Side-chain replacements in a minibinder against CdiI

The surface that this binder covers on CdiI, from Acinetobacter, is made mostly of strands and loops, with several tyrosines and a few small nonpolar side chains set among many acidic ones. The binder is an 86-residue miniprotein that meets it with three strands, their loops and a helix.

Target sequence: MFGENSSTDGYDELGISLDYDSKDGVIALVFYEPAQVVFKEIDLFKLSASEAYKLMASLDKDIAVDGDGLTSFKFGIGFYEPNYEEEPFLPVEAIIIFIEGYYD

Starting binder: MKRRFEIELNEQPGSSFIIIRIYIISEKGKRRLIVFLRALSTRSFEDLARRLVRKLRRHGASEEEIEELLRKLKEWYEEMLKRRSR

In silico complex, binder last:
């Protein structure tokens, strides 16, 4: 308990979680079924893991891949998914939108 | 205080899905989500564990830390199965 400076509010019936801390307020939003996320006119939850990879790689040459899915620090957006190389046809499981420094 | 990992386990309301979240917590208490897994409650414990171990190792978890998190998951998972079988 001591030393914990952040918390999470989960609205699992809506598919939304908020991560925040006392200093910066909301530092990340996580979306999952049944929420919808539209980015550049694309419904991201309709993408397979491999389609999400292709989309983000086309927009960000420096995306981080593997292990935790895909992360674009350029856009502050990440995808939680089964490994896209092993299970490329499974859908994206969750999407995180985060402020700079969240992963530092 | 030492960097540590925290696991949160929930049944998603109104569905047959479970949600597994793992956070890494820095020495200063900054909490970051490193694992989010939404899975059917019928998914085997072994499959869930395999996926979590892979991710935890990539984030530098020790074998002792991994064993503790899996023990918490297994205990919760078995209670979840009992609740759903009633």
């Amino acid at each position: 308990m001591f030393g914990e400076n952040s918390s999470t509010d989960g609205y699992d019936e809506l598919g939304i979680s908020l991560d925040y801390d006392s200093k910066d307020g909301v530092i990340a939003l996580v979306f999952y079924e049944p929420a919808q996320v539209v980015f550049k006119e694309i419904d991201l939850f309709k993408l397979s893991a491999s389609e999400a990879y292709k989309l983000m790689a086309s927009l960000d040459k420096d995306i981080a891949v593997d292990g935790d899915g895909l992360t674009s620090f350029k856009f502050g957006i990440g995808f939680y998914e089964p490994n896209y190389e092993e299970e490329p046809f499974l859908p994206v499981e969750a999407i995180i939108i985060f402020i700079e420094g969240y992963y530092d | 205080m030492k960097r540590r990992f925290e696991i949160e386990l929930n049944e998603q309301p109104g569905s047959s899905f479970i949600i597994i979240r793992i956070y890494i917590i820095s020495e200063k208490g900054k909490r970051r989500l490193i694992v989010f897994l939404r899975a059917l409650s019928t998914r085997s414990f072994e499959d869930l564990a395999r996926r979590l171990v892979r991710k935890l190792r990539r984030h530098g978890a020790s074998e002792e830390e991994i064993e503790e998190l899996l023990r918490k998951l297994k205990e919760w998972y078995e209670e979840m199965l009992k609740r759903r079988s009633r």

Structures and outcomes alike were computed rather than measured, so every statement about binding is a prediction from a modelled interface. Each mutant was made from the current lead, initially the starting binder, and compared with it.

Glu8Leu, in the binder's first strand, raised predicted affinity. The glutamate had made no steady contact, and the leucine only grazed target Thr8, while binder Tyr23 gained a hydrogen bond and packing with target Asp19. Removing a negative charge near an acidic surface may have mattered more than the leucine's own contact. This mutant became the current lead.

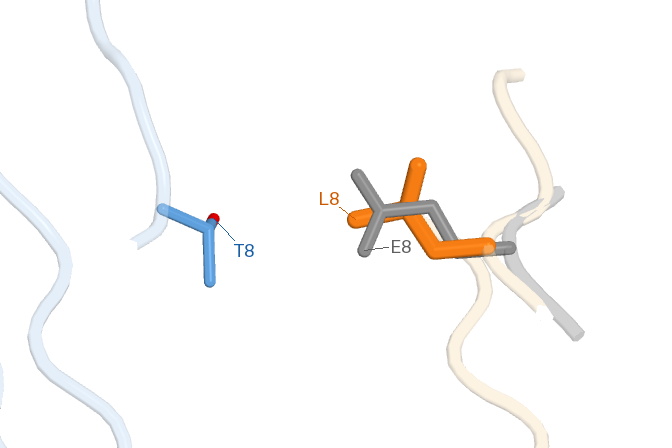
Glu8Leu beside target Thr8, with the old side chain in gray, the new one in orange and the target in blue. The close-ups each come from a single predicted structure, whose polar contacts are dashed; the description keeps to bonds found in a majority of the models.

Gln12Tyr, in a loop, together with Lys30Asn, in the third strand, ranked far worse. Gln12 had hydrogen-bonded to the backbone of target Asp12 and Glu33, whereas the tyrosine engaged only Asp12. Lys30 had bonded to the backbone of target Gly101 and rested on Tyr102, but the shorter asparagine merely brushed Asp104. Either loss could have been responsible.

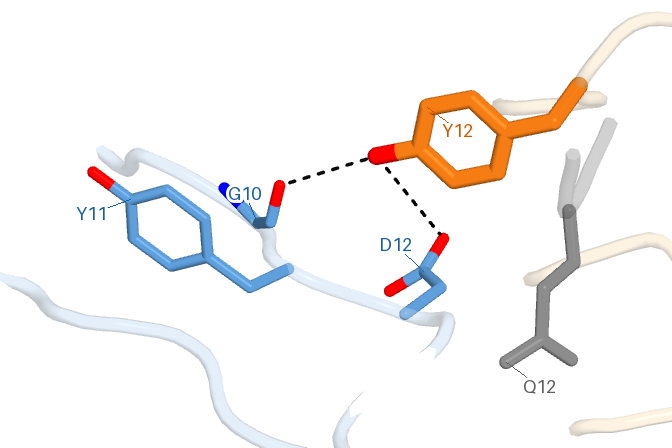
Gln12Tyr near target Gly10, Tyr11 and Asp12, with the old binder laid onto the new pose.

With Asn10Arg, in the first strand, predicted affinity stayed about level. The arginine turned a marginal contact with target Asp12 into a salt bridge, but binder Arg58 lost its bridge to target Asp68. The gain and loss may have cancelled, and the replacement was not kept.

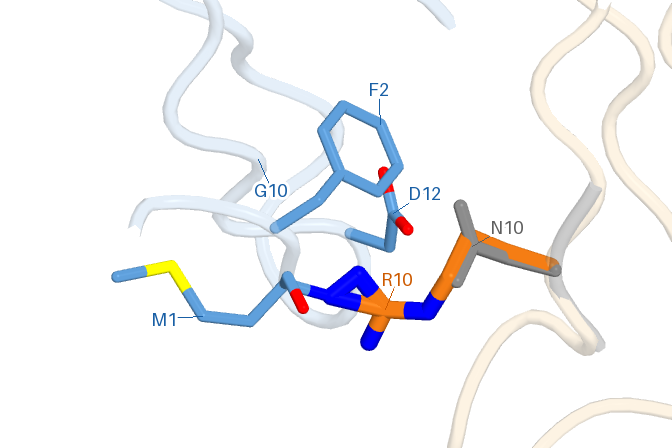
Asn10Arg with target Met1, Phe2, Gly10 and Asp12.

Predicted affinity fell with Phe36Leu, in the third strand. The phenylalanine had lain against target Val30, Tyr32, Tyr80 and Ala94, and of these the leucine reached only Tyr32. Hydrophobic character alone was apparently not enough, since the smaller side chain could not span the patch as the flat ring had.

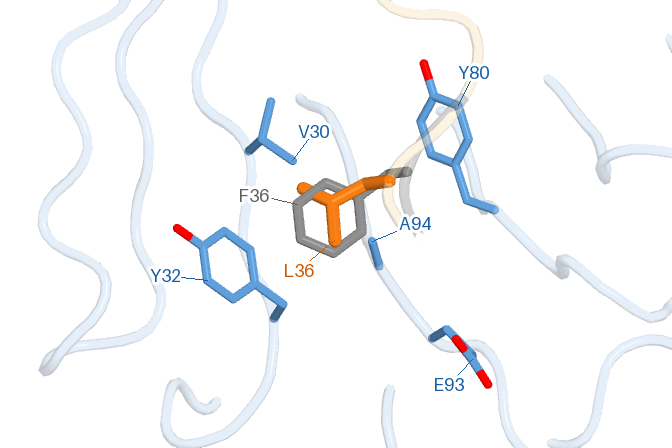
Phe36Leu among target Val30, Tyr32, Tyr80, Glu93 and Ala94.

Arg21Glu, in the second strand, and Lys55Ser, in the helix, together ranked worse. Glu21 kept a hydrogen bond to target Ser17 but lost the arginine's salt bridge to Asp12 and its bond to Tyr32. Ser55 offered target Asp68 a hydrogen bond in place of a salt bridge and packing. Both replacements withdrew positive charge from an aspartate, a likely cost that could not be divided between them.

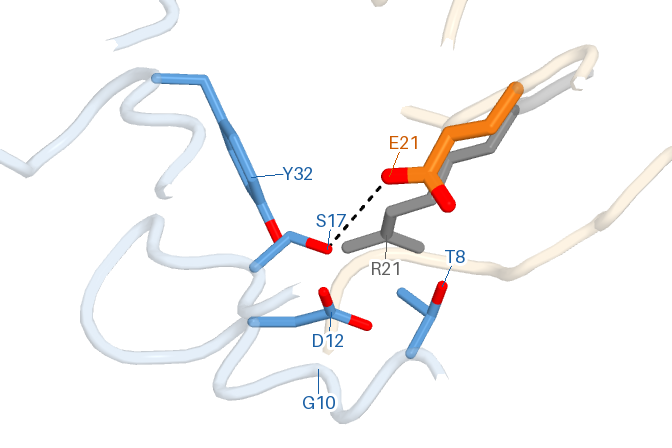
Arg21Glu with target Asp12, Ser17 and Tyr32.

Pro13Trp, in a loop, paired with Tyr23Thr, in the second strand, gave much lower predicted affinity. The proline had rested on target Asp12, and the tyrosine had both packed against and hydrogen-bonded to target Thr8 and Asp19. The mutant could not be placed reliably on the target. Threonine may have been too short, or tryptophan may have disturbed the loop.

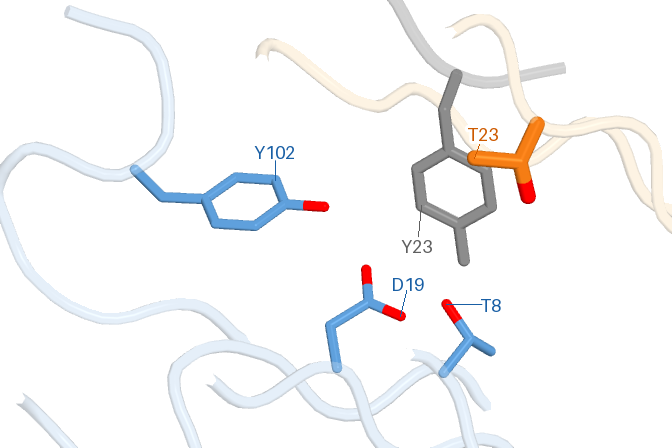
Tyr23Thr near target Thr8, Asp19 and Tyr102, with the mutant laid onto the earlier design's pose.

Arg31Gln, in the third strand, with Lys55Arg, in the helix, left the ranking essentially unchanged. Gln31 preserved the hydrogen bond to target Thr8 and added others to Ser6 and the backbone of Ser7. Arg55 retained the salt bridge to target Asp68 and also reached Pro82. Each seemed to do its predecessor's job, and neither was carried forward.

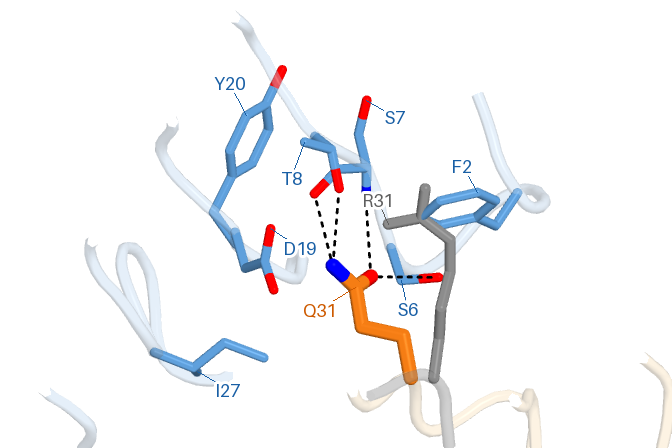
Arg31Gln with target Phe2, Ser6, Ser7, Thr8 and Ile27.

Arg32His, in the third strand, ranked better. The histidine lay against target Tyr102 and Tyr103, just as the arginine had, while binder Lys30 lost its packing with Tyr102. A compact ring may suit those tyrosines better than a long flexible chain, although the contacts did not themselves explain the gain. His32 joined Leu8 in the current lead.

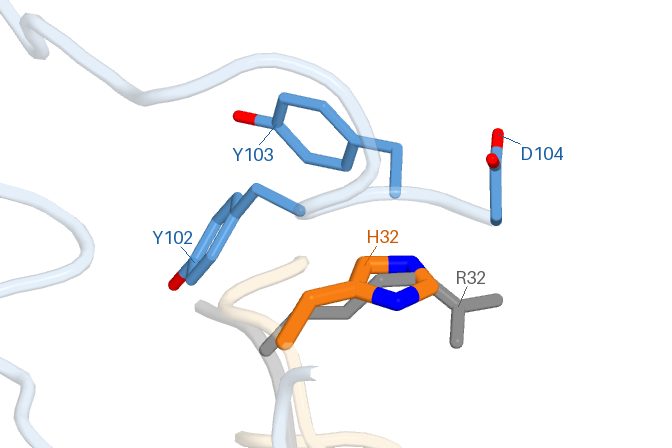
Arg32His beside target Tyr102, Tyr103 and Asp104.

Phe36Gln, in the third strand, sent predicted affinity sharply down. The ring that had covered target Val30, Tyr32, Tyr80 and Ala94 was gone, and no dependable binding geometry emerged. A polar amide was presumably a poor partner for this largely nonpolar patch.

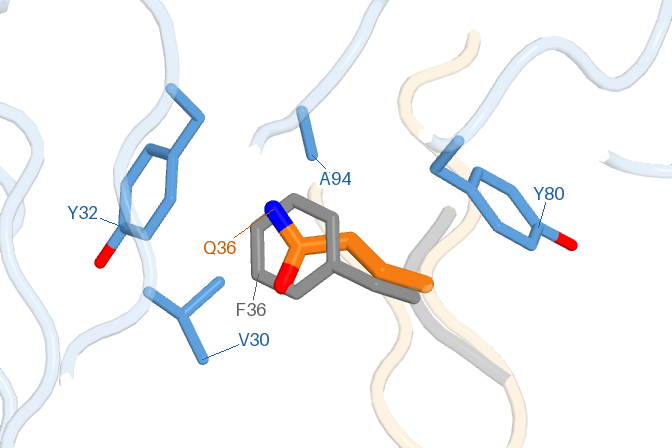
Phe36Gln with target Val30, Tyr32, Tyr80 and Ala94.

Ile19Leu and Arg31Leu, in the second and third strands, made little difference to predicted affinity. Leu19 stayed on target Tyr32 and added Asp12. Leu31 gave up the hydrogen bond to target Thr8 but lay against Ser6, Ser7 and Asp19. That bond therefore looked dispensable, at least with new packing to offset it. The current lead was retained.

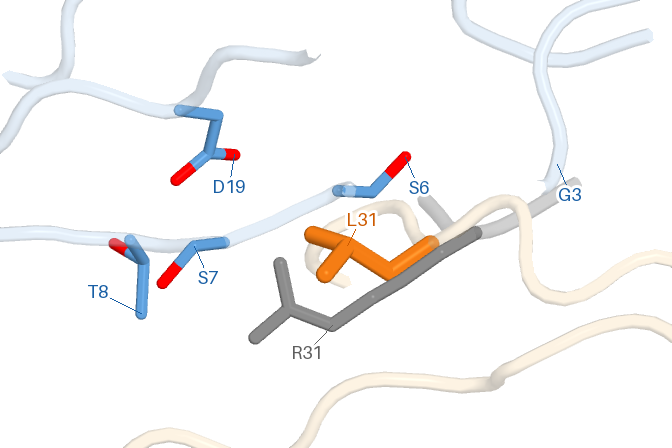
Arg31Leu with target Ser6, Ser7, Thr8 and Asp19.

Predicted affinity was lower for Arg38Lys, in the third strand. The arginine had leaned on target Glu33, whereas the lysine hydrogen-bonded to its backbone. Meanwhile binder Gln12 lost its bonds to the backbone of target Asp12 and Glu33, and binder Pro13 came off Asp12. Although the charge was conserved, the replacement seems to have unsettled that loop.

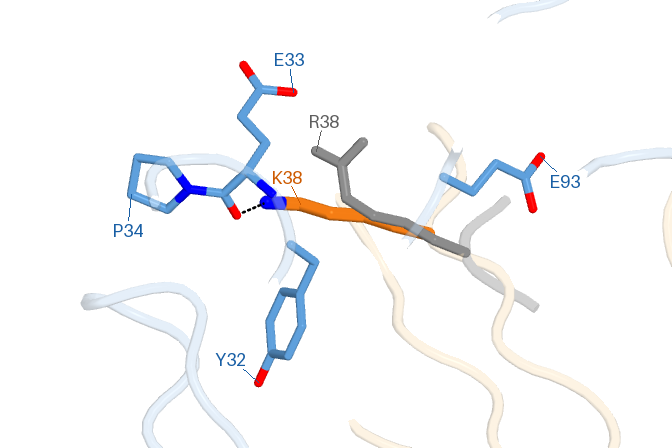
Arg38Lys near target Tyr32, Glu33, Pro34 and Glu93.

His32Glu, in the third strand, ranked much worse. Where the histidine had contacted both target Tyr102 and Tyr103, the glutamate held only Tyr103. It also brought a carboxylate toward an already acidic protein, so lost packing and repulsion may both have contributed.

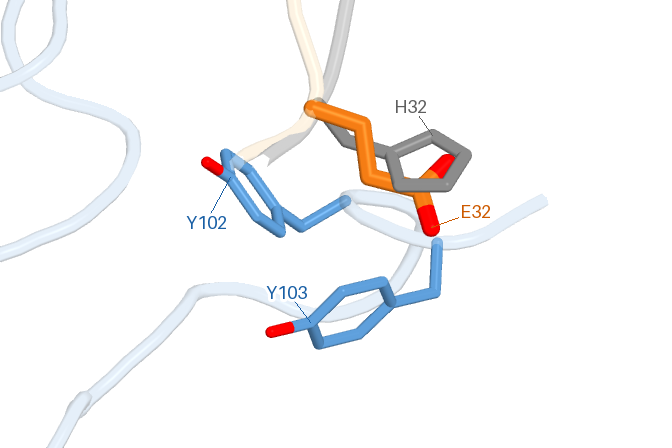
His32Glu beside target Tyr102 and Tyr103.

When Tyr23Lys in the second strand was combined with Phe36Tyr in the third, predicted affinity fell steeply. The modelled complex was too uncertain to yield new contacts. Lysine may have failed to reproduce the tyrosine's bonds to target Thr8 and Asp19, or the added hydroxyl at position 36 may have fitted badly near target Val30 and Ala94.

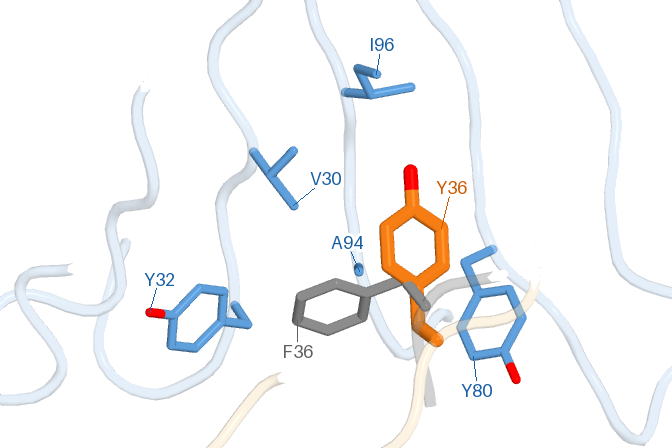
Phe36Tyr among target Val30, Tyr32, Tyr80, Ala94 and Ile96.

When Asn10Arg in the first strand was combined with Phe45Tyr in the helix, predicted affinity rose. Arg10 only skimmed target Gly10 and Asp12, neither residue at position 45 made steady contact, and binder Arg21 lost its bond to target Ser17. These contacts did not account for the improvement. Asn10Arg alone had been neutral, but in an earlier lead, so the credit remained uncertain. Both replacements entered the current lead.

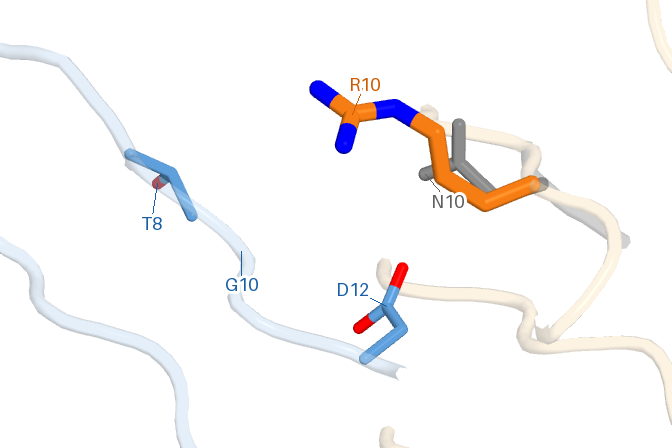
Asn10Arg with target Thr8, Gly10 and Asp12.

Phe36Gln, repeated in this new background, ranked far worse. Once again the binder had no trustworthy placement without the ring that lay across target Val30, Tyr32, Tyr80 and Ala94. The newly acquired replacements evidently could not make up for it.

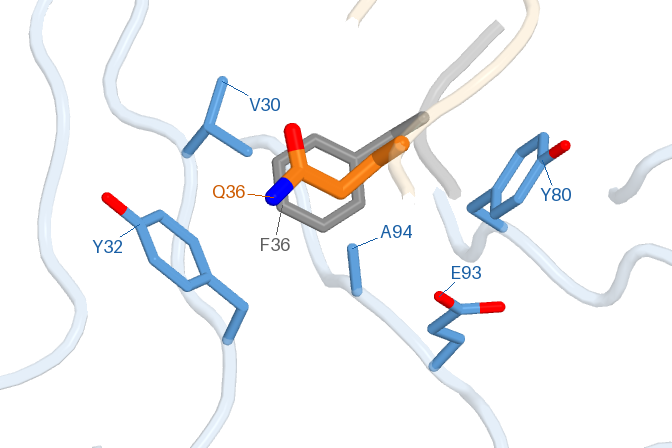
Phe36Gln with target Val30, Tyr32, Tyr80, Glu93 and Ala94.

Arg4Met, in the first strand, plus His32Phe, in the third, lowered predicted affinity. Position 4 had no steady partner before or after, and Phe32 met target Tyr102 and Tyr103 as the histidine had. Binder Arg58 lost its salt bridge to target Asp68, though contacts were gained elsewhere. The cause might have been the reduced positive charge or the loss of histidine's polar ring; the contacts did not settle it.

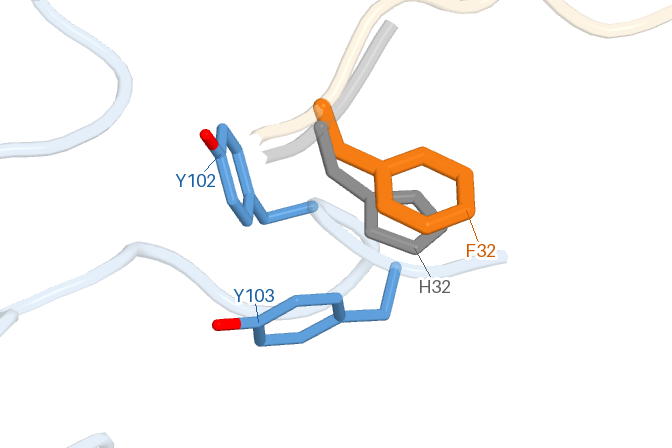
His32Phe beside target Tyr102 and Tyr103.

Predicted affinity was far lower with Tyr23Asn and Leu33Thr, in the second and third strands. Tyr23 had bonded to target Thr8 and Asp19, while Leu33 had packed against target Val30 and Tyr80 and used its backbone to bond to Tyr80 and Tyr102. No convincing complex was obtained. Smaller polar side chains probably left one or both sites poorly filled.

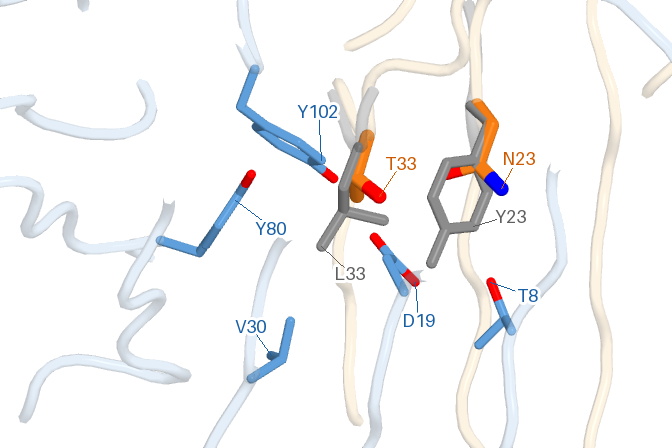
Leu33Thr and Tyr23Asn near target Thr8, Asp19, Val30, Tyr80 and Tyr102, with the mutant laid onto the earlier design's pose.

Arg31Asn with Phe36Val, both in the third strand, ranked a great deal worse. Arg31 had contacted target Ser6, Ser7 and Thr8, and Phe36 the nonpolar patch, but the mutant's position on the target was unresolved. Given the earlier tolerance at position 31, the small valine was the likelier cause, although it was not tested alone.

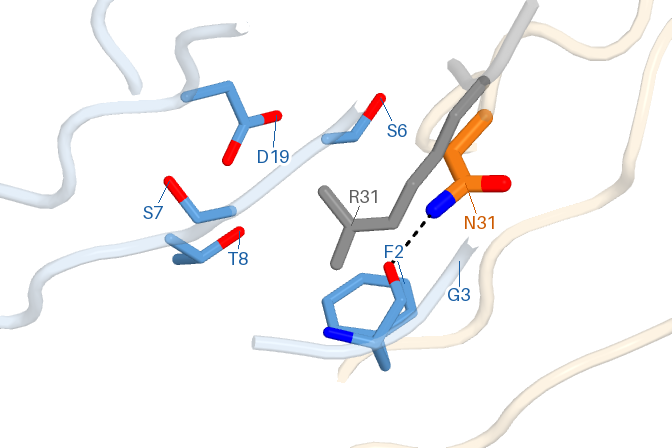
Arg31Asn with target Ser6, Ser7, Thr8 and Asp19.

Ile34Tyr, in the third strand, with His59Arg, in the helix, gave higher predicted affinity. Like the isoleucine, Tyr34 only grazed target Tyr80, now brushing Asp68 too. His59 had scarcely reached target Asp66, whereas Arg59 formed a salt bridge with it and lay against Asp68. Elsewhere, binder Arg43 gained a bridge to target Glu86 and binder Arg58 lost one to Asp68. Better charge pairing was a plausible reason, but neither replacement was isolated. Both were kept.

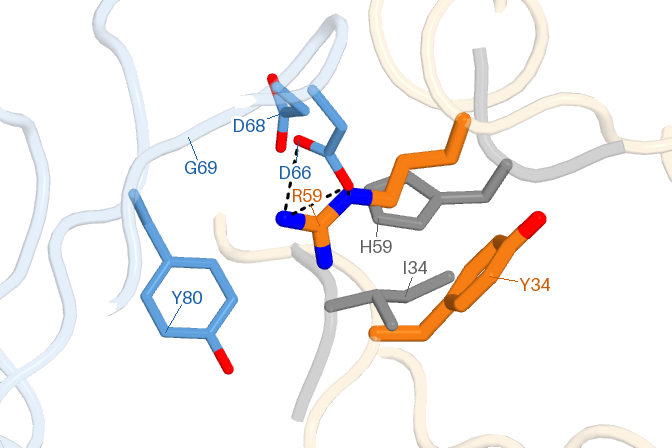
His59Arg and Ile34Tyr near target Asp66, Asp68, Gly69 and Tyr80, with the old binder laid onto the new pose.

That mutant was the best design overall, carrying Glu8Leu, Asn10Arg, Arg32His, Ile34Tyr, Phe45Tyr and His59Arg. It ranked far better than the starting binder, and its interface was predicted with confidence.

Final binder: MKRRFEILLREQPGSSFIIIRIYIISEKGKRHLYVFLRALSTRSYEDLARRLVRKLRRRGASEEEIEELLRKLKEWYEEMLKRRSR

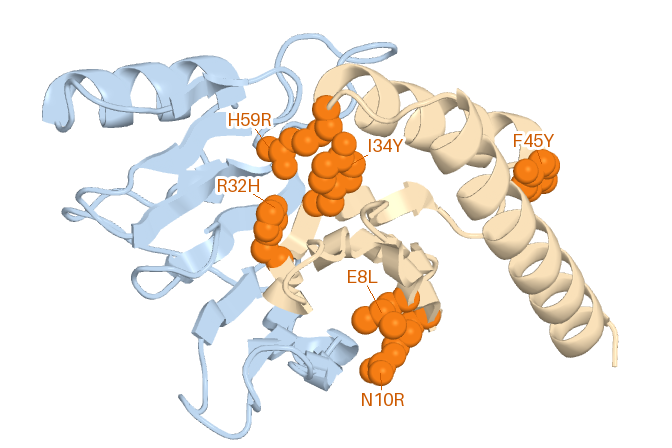
The whole final complex, with the target in pale blue, the binder in pale orange and side chains that differ from the start as orange spheres.

Taken together, the predictions favored a nonpolar core built on binder Phe36, spread over target Val30, Tyr32, Tyr80 and Ala94, with Leu33 alongside. Around it they favored histidine at binder position 32 against target Tyr102 and Tyr103, and arginine over lysine at 38 against target Glu33. They also supported keeping Tyr23 on target Thr8 and Asp19, Arg21 on target Asp12, and Gln12 and Lys30 on the target backbone, although these, like Leu33, were changed only in pairs. Along the helix, long basic side chains at 55 and 59 appeared to suit target Asp68 and Asp66, while position 31 accepted glutamine or leucine.

The predictions argued against a smaller or more polar residue at 36, against acidic side chains at 32 and probably 21, and, less directly, against giving up the tyrosine at 23. Positive charge generally suited this acidic surface in the models, but an added salt bridge did not by itself ensure higher predicted affinity.